Q: A tyrosine stands out from a helical, largely nonpolar patch on the target, a TolC family protein from Pseudomonadota. How does a 64-residue minibinder meet that surface?

The target sequence: MIAKLLAVDLAPQEAQAKAAIQIAALDTHRLQVSTDVWTQHASLKMETENLSHTTQLVQQSMKSLEIMQGRYLAGVGSMTDVLNAMSAYASAQEQHIEVTRSWQVNRLSLAGSLGRLGFWDLGDE

The starting binder: DVDDFLRAIVRIKGGKNPVALYAELKKYQKYSQEAKENPGEEGEKLQRKANRAVKKVVELFMQD

Predicted starting complex, target first:
Amino acid sequence: MIAKLLAVDLAPQEAQAKAAIQIAALDTHRLQVSTDVWTQHASLKMETENLSHTTQLVQQSMKSLEIMQGRYLAGVGSMTDVLNAMSAYASAQEQHIEVTRSWQVNRLSLAGSLGRLGFWDLGDE
Amino acid sequence: DVDDFLRAIVRIKGGKNPVALYAELKKYQKYSQEAKENPGEEGEKLQRKANRAVKKVVELFMQD
Repeated sequence: MIAKLLAVDLAPQEAQAKAAIQIAALDTHRLQVSTDVWTQHASLKMETENLSHTTQLVQQSMKSLEIMQGRYLAGVGSMTDVLNAMSAYASAQEQHIEVTRSWQVNRLSLAGSLGRLGFWDLGDE
Repeated sequence: DVDDFLRAIVRIKGGKNPVALYAELKKYQKYSQEAKENPGEEGEKLQRKANRAVKKVVELFMQD
């Protein structure tokens, strides 16, 4: 009987201590999620700039290939120049594909972090 | 080496049409070499065939 009454008296204090520990852990996690969102947003902005840059590189290398083909057909260029321009264009295309994939991954990561941030904002207080 | 360069180009770009791209590159190589070996009108005819092969190579390469 006394042990049950003492356990009942201690149970609220233990639950309060556990709740305080969980609140502190939640605050730490919220800071972590906020930092992740900010970092991922900055990364997405950089990847968006890289997407623009690699798009430009593809267009410029395509124009260079057209020029080298025209020079070869006119007899004033070499097939080596055409093949090098083809390789540069393929390399630019590979860079653009990789940046696009990285950009898509960063978008999904940011969306996930924003969802986690919204979950904590809507969570029980 | 030219063959290694051709294989690298096909590996990078030829995923959609690797056989066609490689075949046209080999046609260029053949006709260009034969044109160098044959002076006069025969060489000029072979060079025109090489030029057509180059146009086809670029066309195939530019496809998505």

A: The complexes are models, so structures and binding outcomes alike are predictions rather than measurements. The tyrosine is the target's Y72, which hydrogen-bonds to binder Q47. The binder's third helix runs from there across target L73, M79, L65, M86 and Y89. Its first helix lies against target L83, S87 and A90, and its second reaches target M79. Each variant is compared with the reference, the best design so far.

Q: What happens with K13R, V58I and F61H? Binder K13, in a loop, grazes target Q93. In the third helix, V58 rests on target L65 and Q69, and F61 on L65, M86, Y89 and A90.

A: The variant ranks far worse, and no reliable pose emerges. A polar histidine may suit the greasy surroundings of F61 poorly, though the replacements cannot be judged separately.

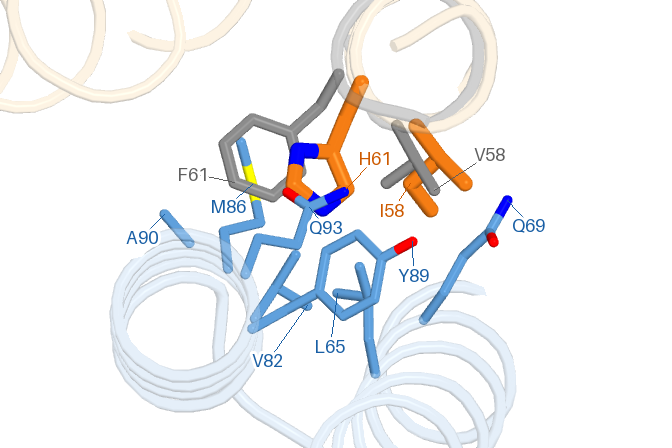
F61H and V58I are overlaid on the earlier pose near target L65, M86 and Y89, with old side chains gray, new ones orange and target residues blue. Dashes in these pictures mark polar contacts in a single prediction; the text follows the consensus of the predictions, so the two can differ.

Q: And I12K, V58L and F61I? Binder I12, in the first helix, lies against target A90, while V58 and F61 share target L65.

A: This is a much poorer predicted binder, with no dependable placement. Positions 58 and 61 stay hydrophobic, so shape may matter too: isoleucine cannot reproduce a broad, flat ring. The lysine could also contribute.

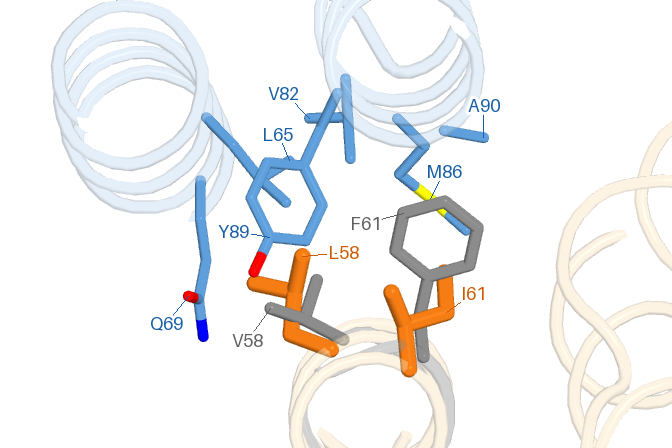
F61I and V58L are laid onto the earlier pose beside target L65, Q69, M86 and Y89.

Q: How about I9S, V58T and M62E? Binder I9 touches target S87, V58 touches L65 and Q69, and the binder's M62 meets the target's own M62, L65 and Y89.

A: It ranks far worse, and the model cannot settle on a pose. All three replacements turn nonpolar contacts polar, probably making them costlier to bury.

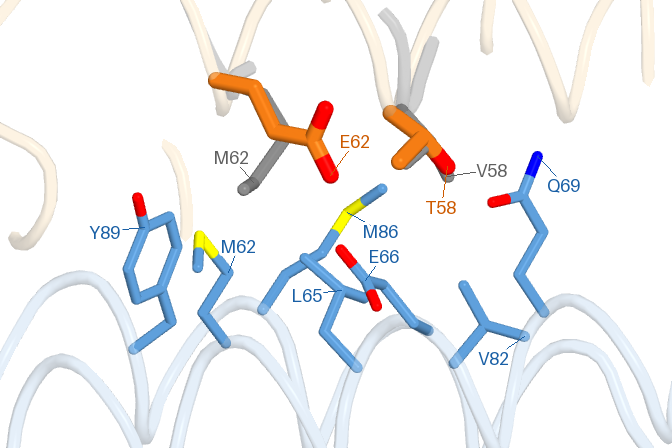
M62E and V58T are shown with target M62, L65, Q69 and Y89.

Q: What of F5D, I9H and M62D? Binder F5, in the first helix, covers target L83 and S87, I9 also meets S87, and binder M62 lies by target L65 and Y89.

A: Again the prediction is far poorer, and the placement is uncertain. Short, charged aspartates likely fail to cover the surface that phenylalanine and methionine do.

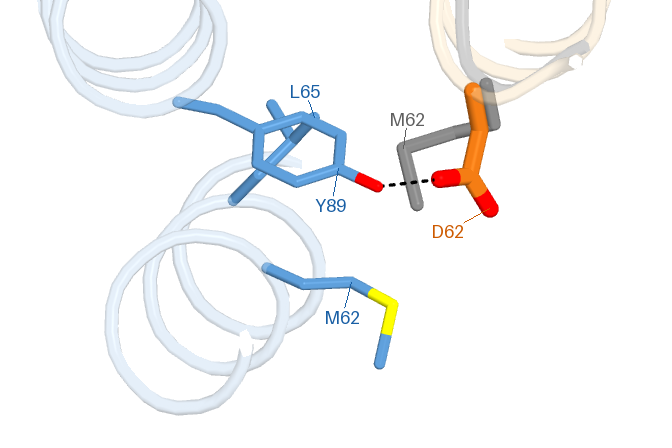
M62D appears beside target M62, L65 and Y89.

Q: Take I9L, L25M and Y28D. Binder I9 contacts target S87. In the second helix, L25 skims target M79 and L83, and Y28 leans on M79.

A: The combination ranks far worse and yields no trustworthy pose. Trading a ring for a charge beside a methionine is the most drastic change, but it is only a suspect.

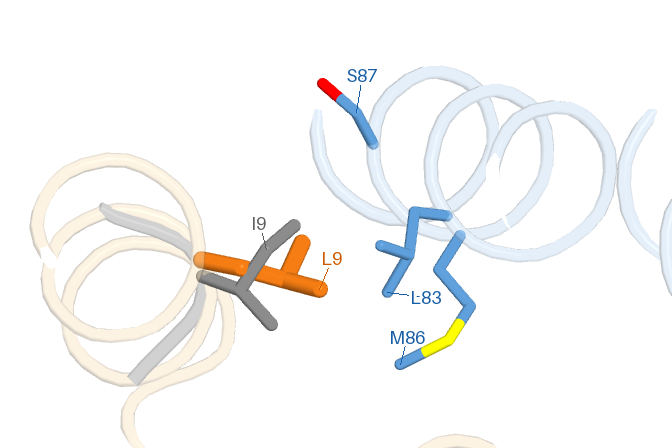
I9L is superimposed on the earlier pose near target L83, M86 and S87.

Q: What does V57I do alone? That third-helix valine sits against target M86.

A: The ranking is about the same, so the reference stands. Isoleucine keeps the contact, and binder F5 now reaches M86 too. The extra methyl group seems to fit without adding much.

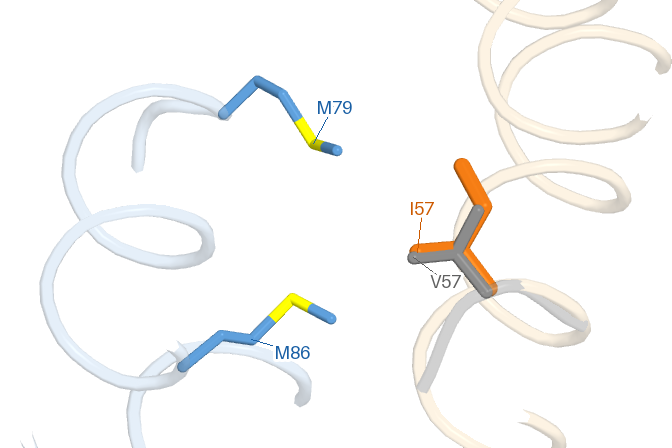
V57I is shown with target M79 and M86.

Q: And Y28W, where the binder's tyrosine rests on target M79?

A: That one replacement makes a far poorer predicted binder, without a credible pose. Aromatic character is evidently not enough. The larger indole may not fit, or the tyrosine's hydroxyl may be missed.

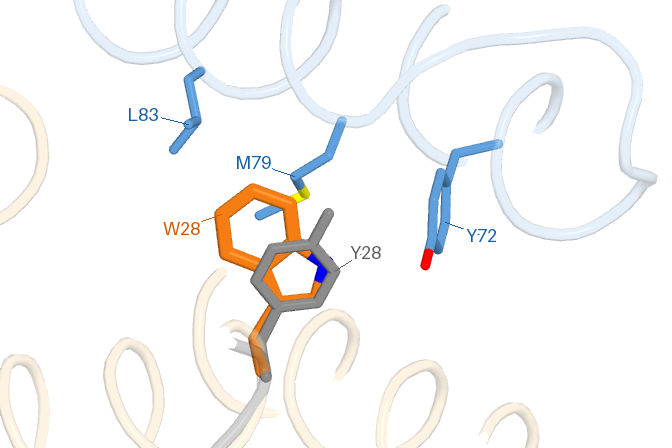
Y28W is overlaid on the earlier pose among target Y72, M79 and L83.

Q: Consider I12K, N51D and V57I together. Binder I12 touches target A90, N51 in the third helix touches L73, and V57 touches M86.

A: This variant ranks better and becomes the reference, carrying all three forward. Binder K12 just brushes target E94, D51 stays on L73 and I57 on M86, while F61 loses A90. Lysine near a glutamate may be favorable. Since V57I is neutral alone, the gain plausibly involves the other replacements.

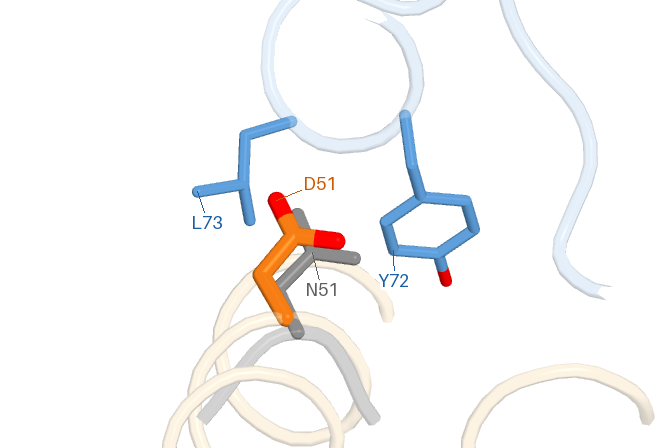
N51D is shown next to target Y72 and L73.

Q: What about V10K, at a first-helix position with no lasting target contact?

A: Predicted binding is essentially unchanged, and the replacement is not kept. The lysine makes no steady contact either, which probably explains the tolerance, although binder F61 regains target A90.

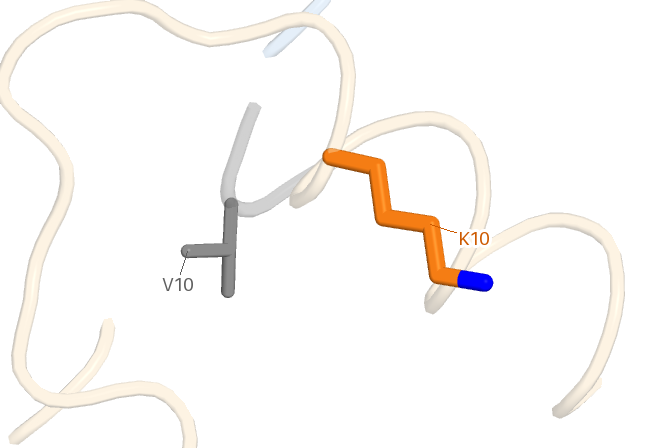
V10K is shown with the old binder laid onto the new pose and no target residue close enough to draw.

Q: And K55I? This third-helix lysine lies against target L73.

A: The result is a better predicted binder and the new reference. Isoleucine keeps the L73 contact, and binder F5 picks up target N84. A branched hydrocarbon likely suits the leucine better than a flexible, charged chain does.

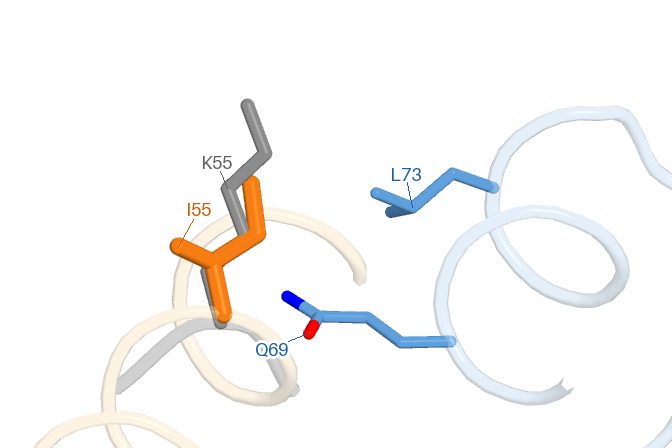
K55I appears with target Q69 and L73.

Q: How do V2I, G15I and Q63E fare? Binder V2, in the first helix, touches target L83, while G15 and Q63 sit in loops without steady contacts.

A: They rank better, and all three join the reference. None of the new side chains holds a target contact, so the cause is unclear and may be indirect. Binder R11 gains a salt bridge to target E94, and K13 meets Y89. Binder F5 trades target N84 and S87 for M86, which I9 leaves.

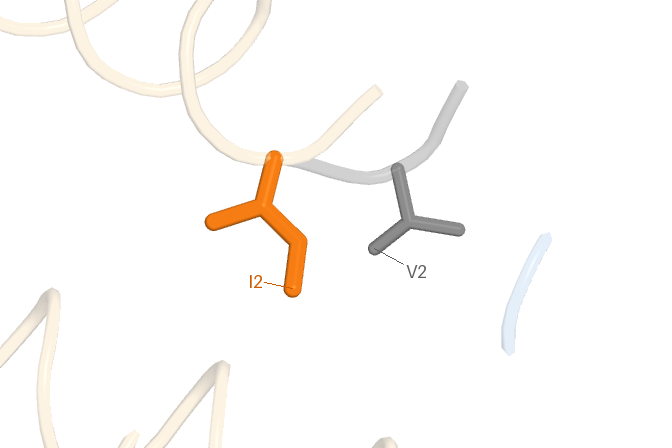
V2I is shown with the old binder laid onto the new pose, with no target residue near enough to appear.

Q: What if I57V restores the valine against target M86?

A: It ranks about level, and the reference keeps isoleucine. Valine still meets M86, so either seems adequate. The salt bridge from binder R11 to target E94 disappears, suggesting that it is not essential.

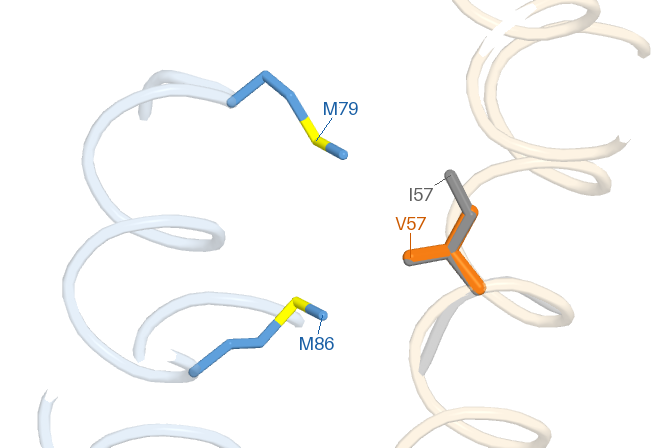
I57V is shown beside target M79 and M86.

Q: Now F5R, D51P and I55M. Binder F5 covers target L83 and M86. D51 by now lies against target Y72 and L73 and hydrogen-bonds to Y72, and I55 rests on L73.

A: The variant ranks far worse and adopts a different pose. Binder R5 lands on target R30, L31 and L117, P51 has no steady contact, and M55 grazes R107. A charge on the nonpolar face and a proline within a helix could each undermine the original fit.

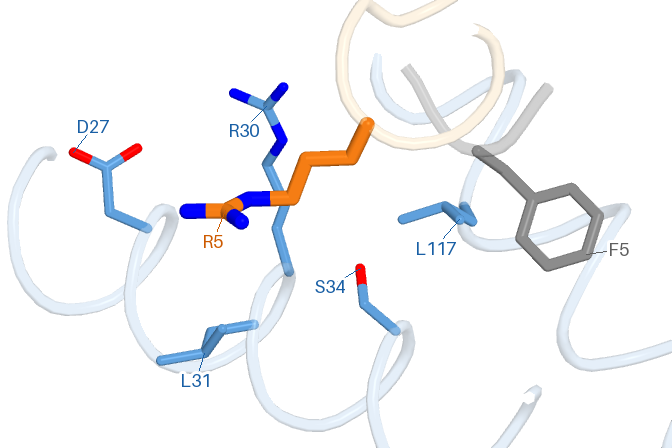
F5R is shown near target R30, L31 and L117, with the old binder laid onto the new pose.

Q: What about D51N alone, changing the aspartate that meets target L73 and hydrogen-bonds to Y72?

A: It is a far poorer predicted binder, with no reliable pose. The carboxylate may accept the tyrosine's hydrogen bond better than an amide does. Yet the starting design docks with asparagine here, so this sensitivity seems to depend on the surrounding sequence.

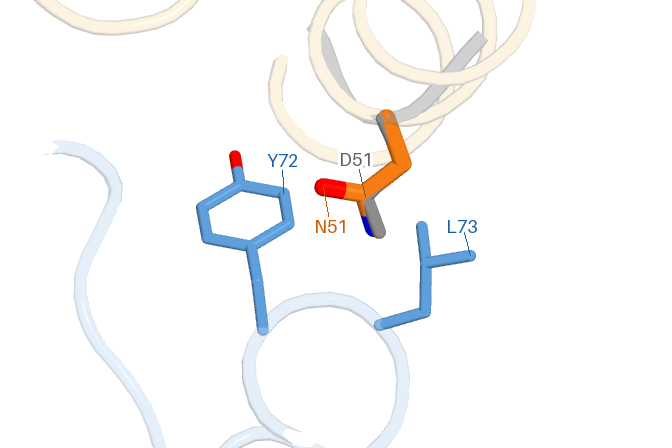
D51N is laid onto the earlier pose beside target Y72 and L73.

Q: And D1S, Y28F and V54F? Binder D1, at the chain's tip, has no steady contact. Y28 touches target M79, and V54 in the third helix touches Y72 and M79.

A: This ranks worse. Binder S1 stays free, F28 keeps target M79, and F54 adds V82 and L83 to the valine's contacts. Binder L6 and I9 gain target M86 as F5 loses it, and I55 gains Q69. The Q47 hydrogen bond to target Y72 and the R11 salt bridge both vanish. The bulk at 54 may shift the helices, though the hydroxyl lost at 28 could matter too.

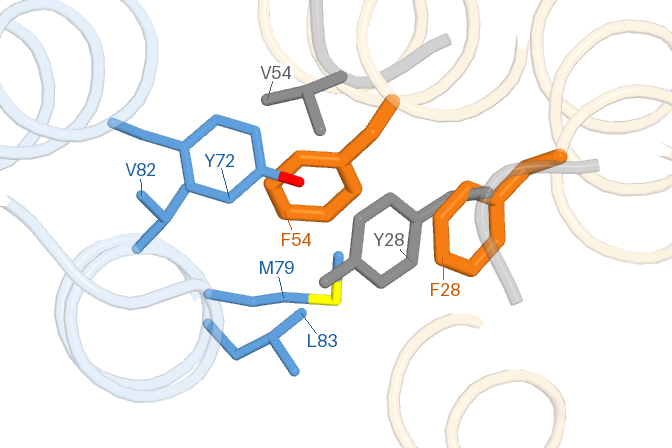
V54F and Y28F are shown among target Y72, M79, V82 and L83.

Q: How about K12H, K13S and I55L? In this reference, binder K12 lies along target A90, S91 and E94, hydrogen-bonding to S91. K13 spans target Y89, A90 and Q93, and I55 meets L73.

A: Predicted binding is much poorer. Binder H12 touches and hydrogen-bonds to target E94 but leaves A90 and S91, S13 only skims A90 and Q93, and L55 keeps L73. The R11 salt bridge is lost. The shorter side chains probably cannot cover what the lysines do, though the leucine may share responsibility.

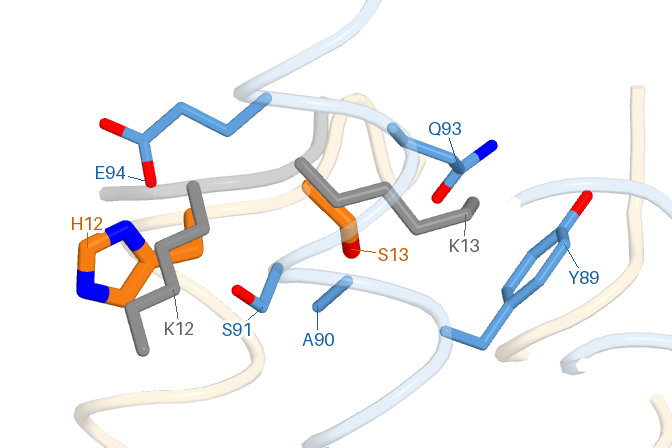
K12H and K13S appear with target Y89, A90, S91, Q93 and E94.

Q: What does K13M do by itself, replacing the lysine across target Y89, A90 and Q93?

A: It ranks worse. Methionine retains only A90. Binder K12 loses its contact with target A90 and its hydrogen bond to S91, and R11 loses its salt bridge. Methionine has similar length, so the lysine's charged tip may be what helps here.

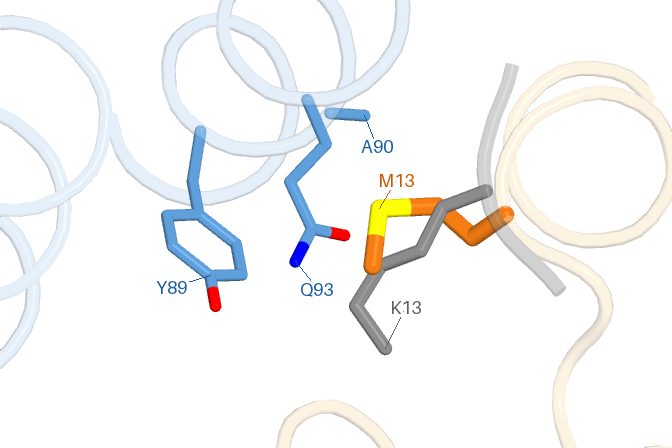
K13M is shown beside target Y89, A90 and Q93.

Q: And K13M with L25Y and D51G? Besides those K13 contacts, binder L25 grazes target L83, and D51 engages Y72 and L73.

A: This too is a poorer predicted binder. Here M13 keeps all the lysine's contacts, so coverage alone may not suffice. Binder Y25 reaches target M79, while G51 hardly touches Y72 and L73. K12 takes over the salt bridge to target E94 from R11, F5 loses M86, and F61 loses A90. Glycine forfeits the side-chain hydrogen bond and may loosen the helix, but its share is unknown.

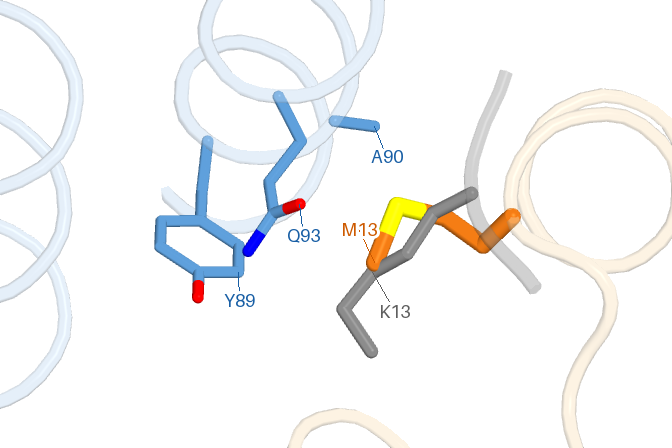
K13M, in this combined variant, is shown with target Y89, A90 and Q93.

Q: What of K12E, E24K and Y28F? Binder K12 lies on target A90, S91 and E94, E24 in the second helix has no steady contact, and Y28 leans on M79.

A: The variant ranks far worse. Binder E12 barely reaches target S91 and E94, K24 stays unengaged, and F28 touches Y72 as well as M79. The R11 salt bridge goes. Repulsion between E12 and target E94 is a plausible cause, though not an isolated one.

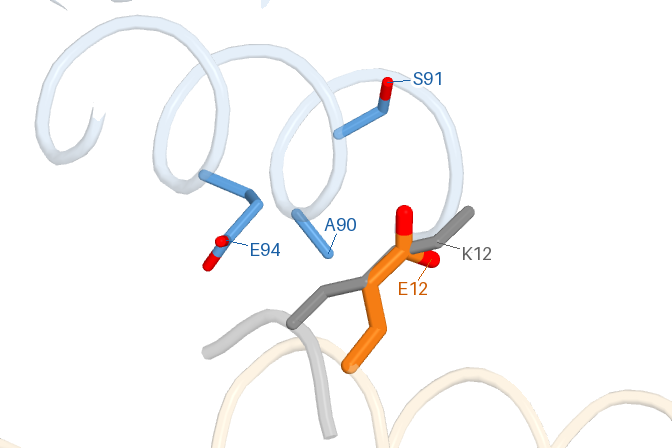
K12E is shown near target A90, S91 and E94.

Q: Which design comes out best overall?

A: The one carrying V2I, I12K, G15I, N51D, K55I, V57I and Q63E. It ranks far better than the start, and its interface is predicted with confidence.

Its sequence: DIDDFLRAIVRKKGIKNPVALYAELKKYQKYSQEAKENPGEEGEKLQRKADRAVIKIVELFMED

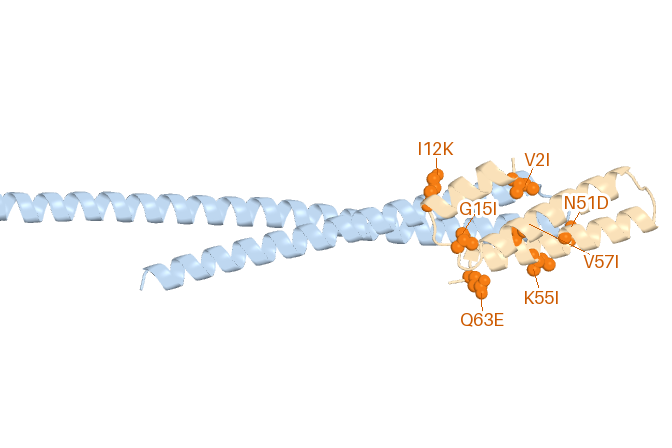
The whole final complex shows the target in pale blue and the binder in pale orange, with side chains that differ from the start as orange spheres.

Q: What does this target want from a binder?

A: The predictions favor a well-fitted hydrophobic face with polar ends. The third helix carries most of it: V54 on target Y72 and M79, isoleucine at 55 on L73, valine or isoleucine at 57 on M86, and V58, F61 and M62 around L65, with the latter two reaching Y89. Binder F5 and I9 cover target L83, M86 and S87, and Y28 covers M79. Several of these positions change only in groups, so their individual preferences remain uncertain.

At one end, the models favor aspartate at 51, which joins binder Q47 in hydrogen-bonding to target Y72. At the other, they favor lysines at 12 and 13, whose long chains lie over the target's Y89 to E94 stretch and bring positive charge near its glutamate.

They disfavor tryptophan at 28, methionine at 13 and, in the improved design, asparagine at 51. On the weaker evidence of combined replacements, they also discourage charged or polar groups on the hydrophobic face, a large ring at 54, proline or glycine at 51, and an acid at 12.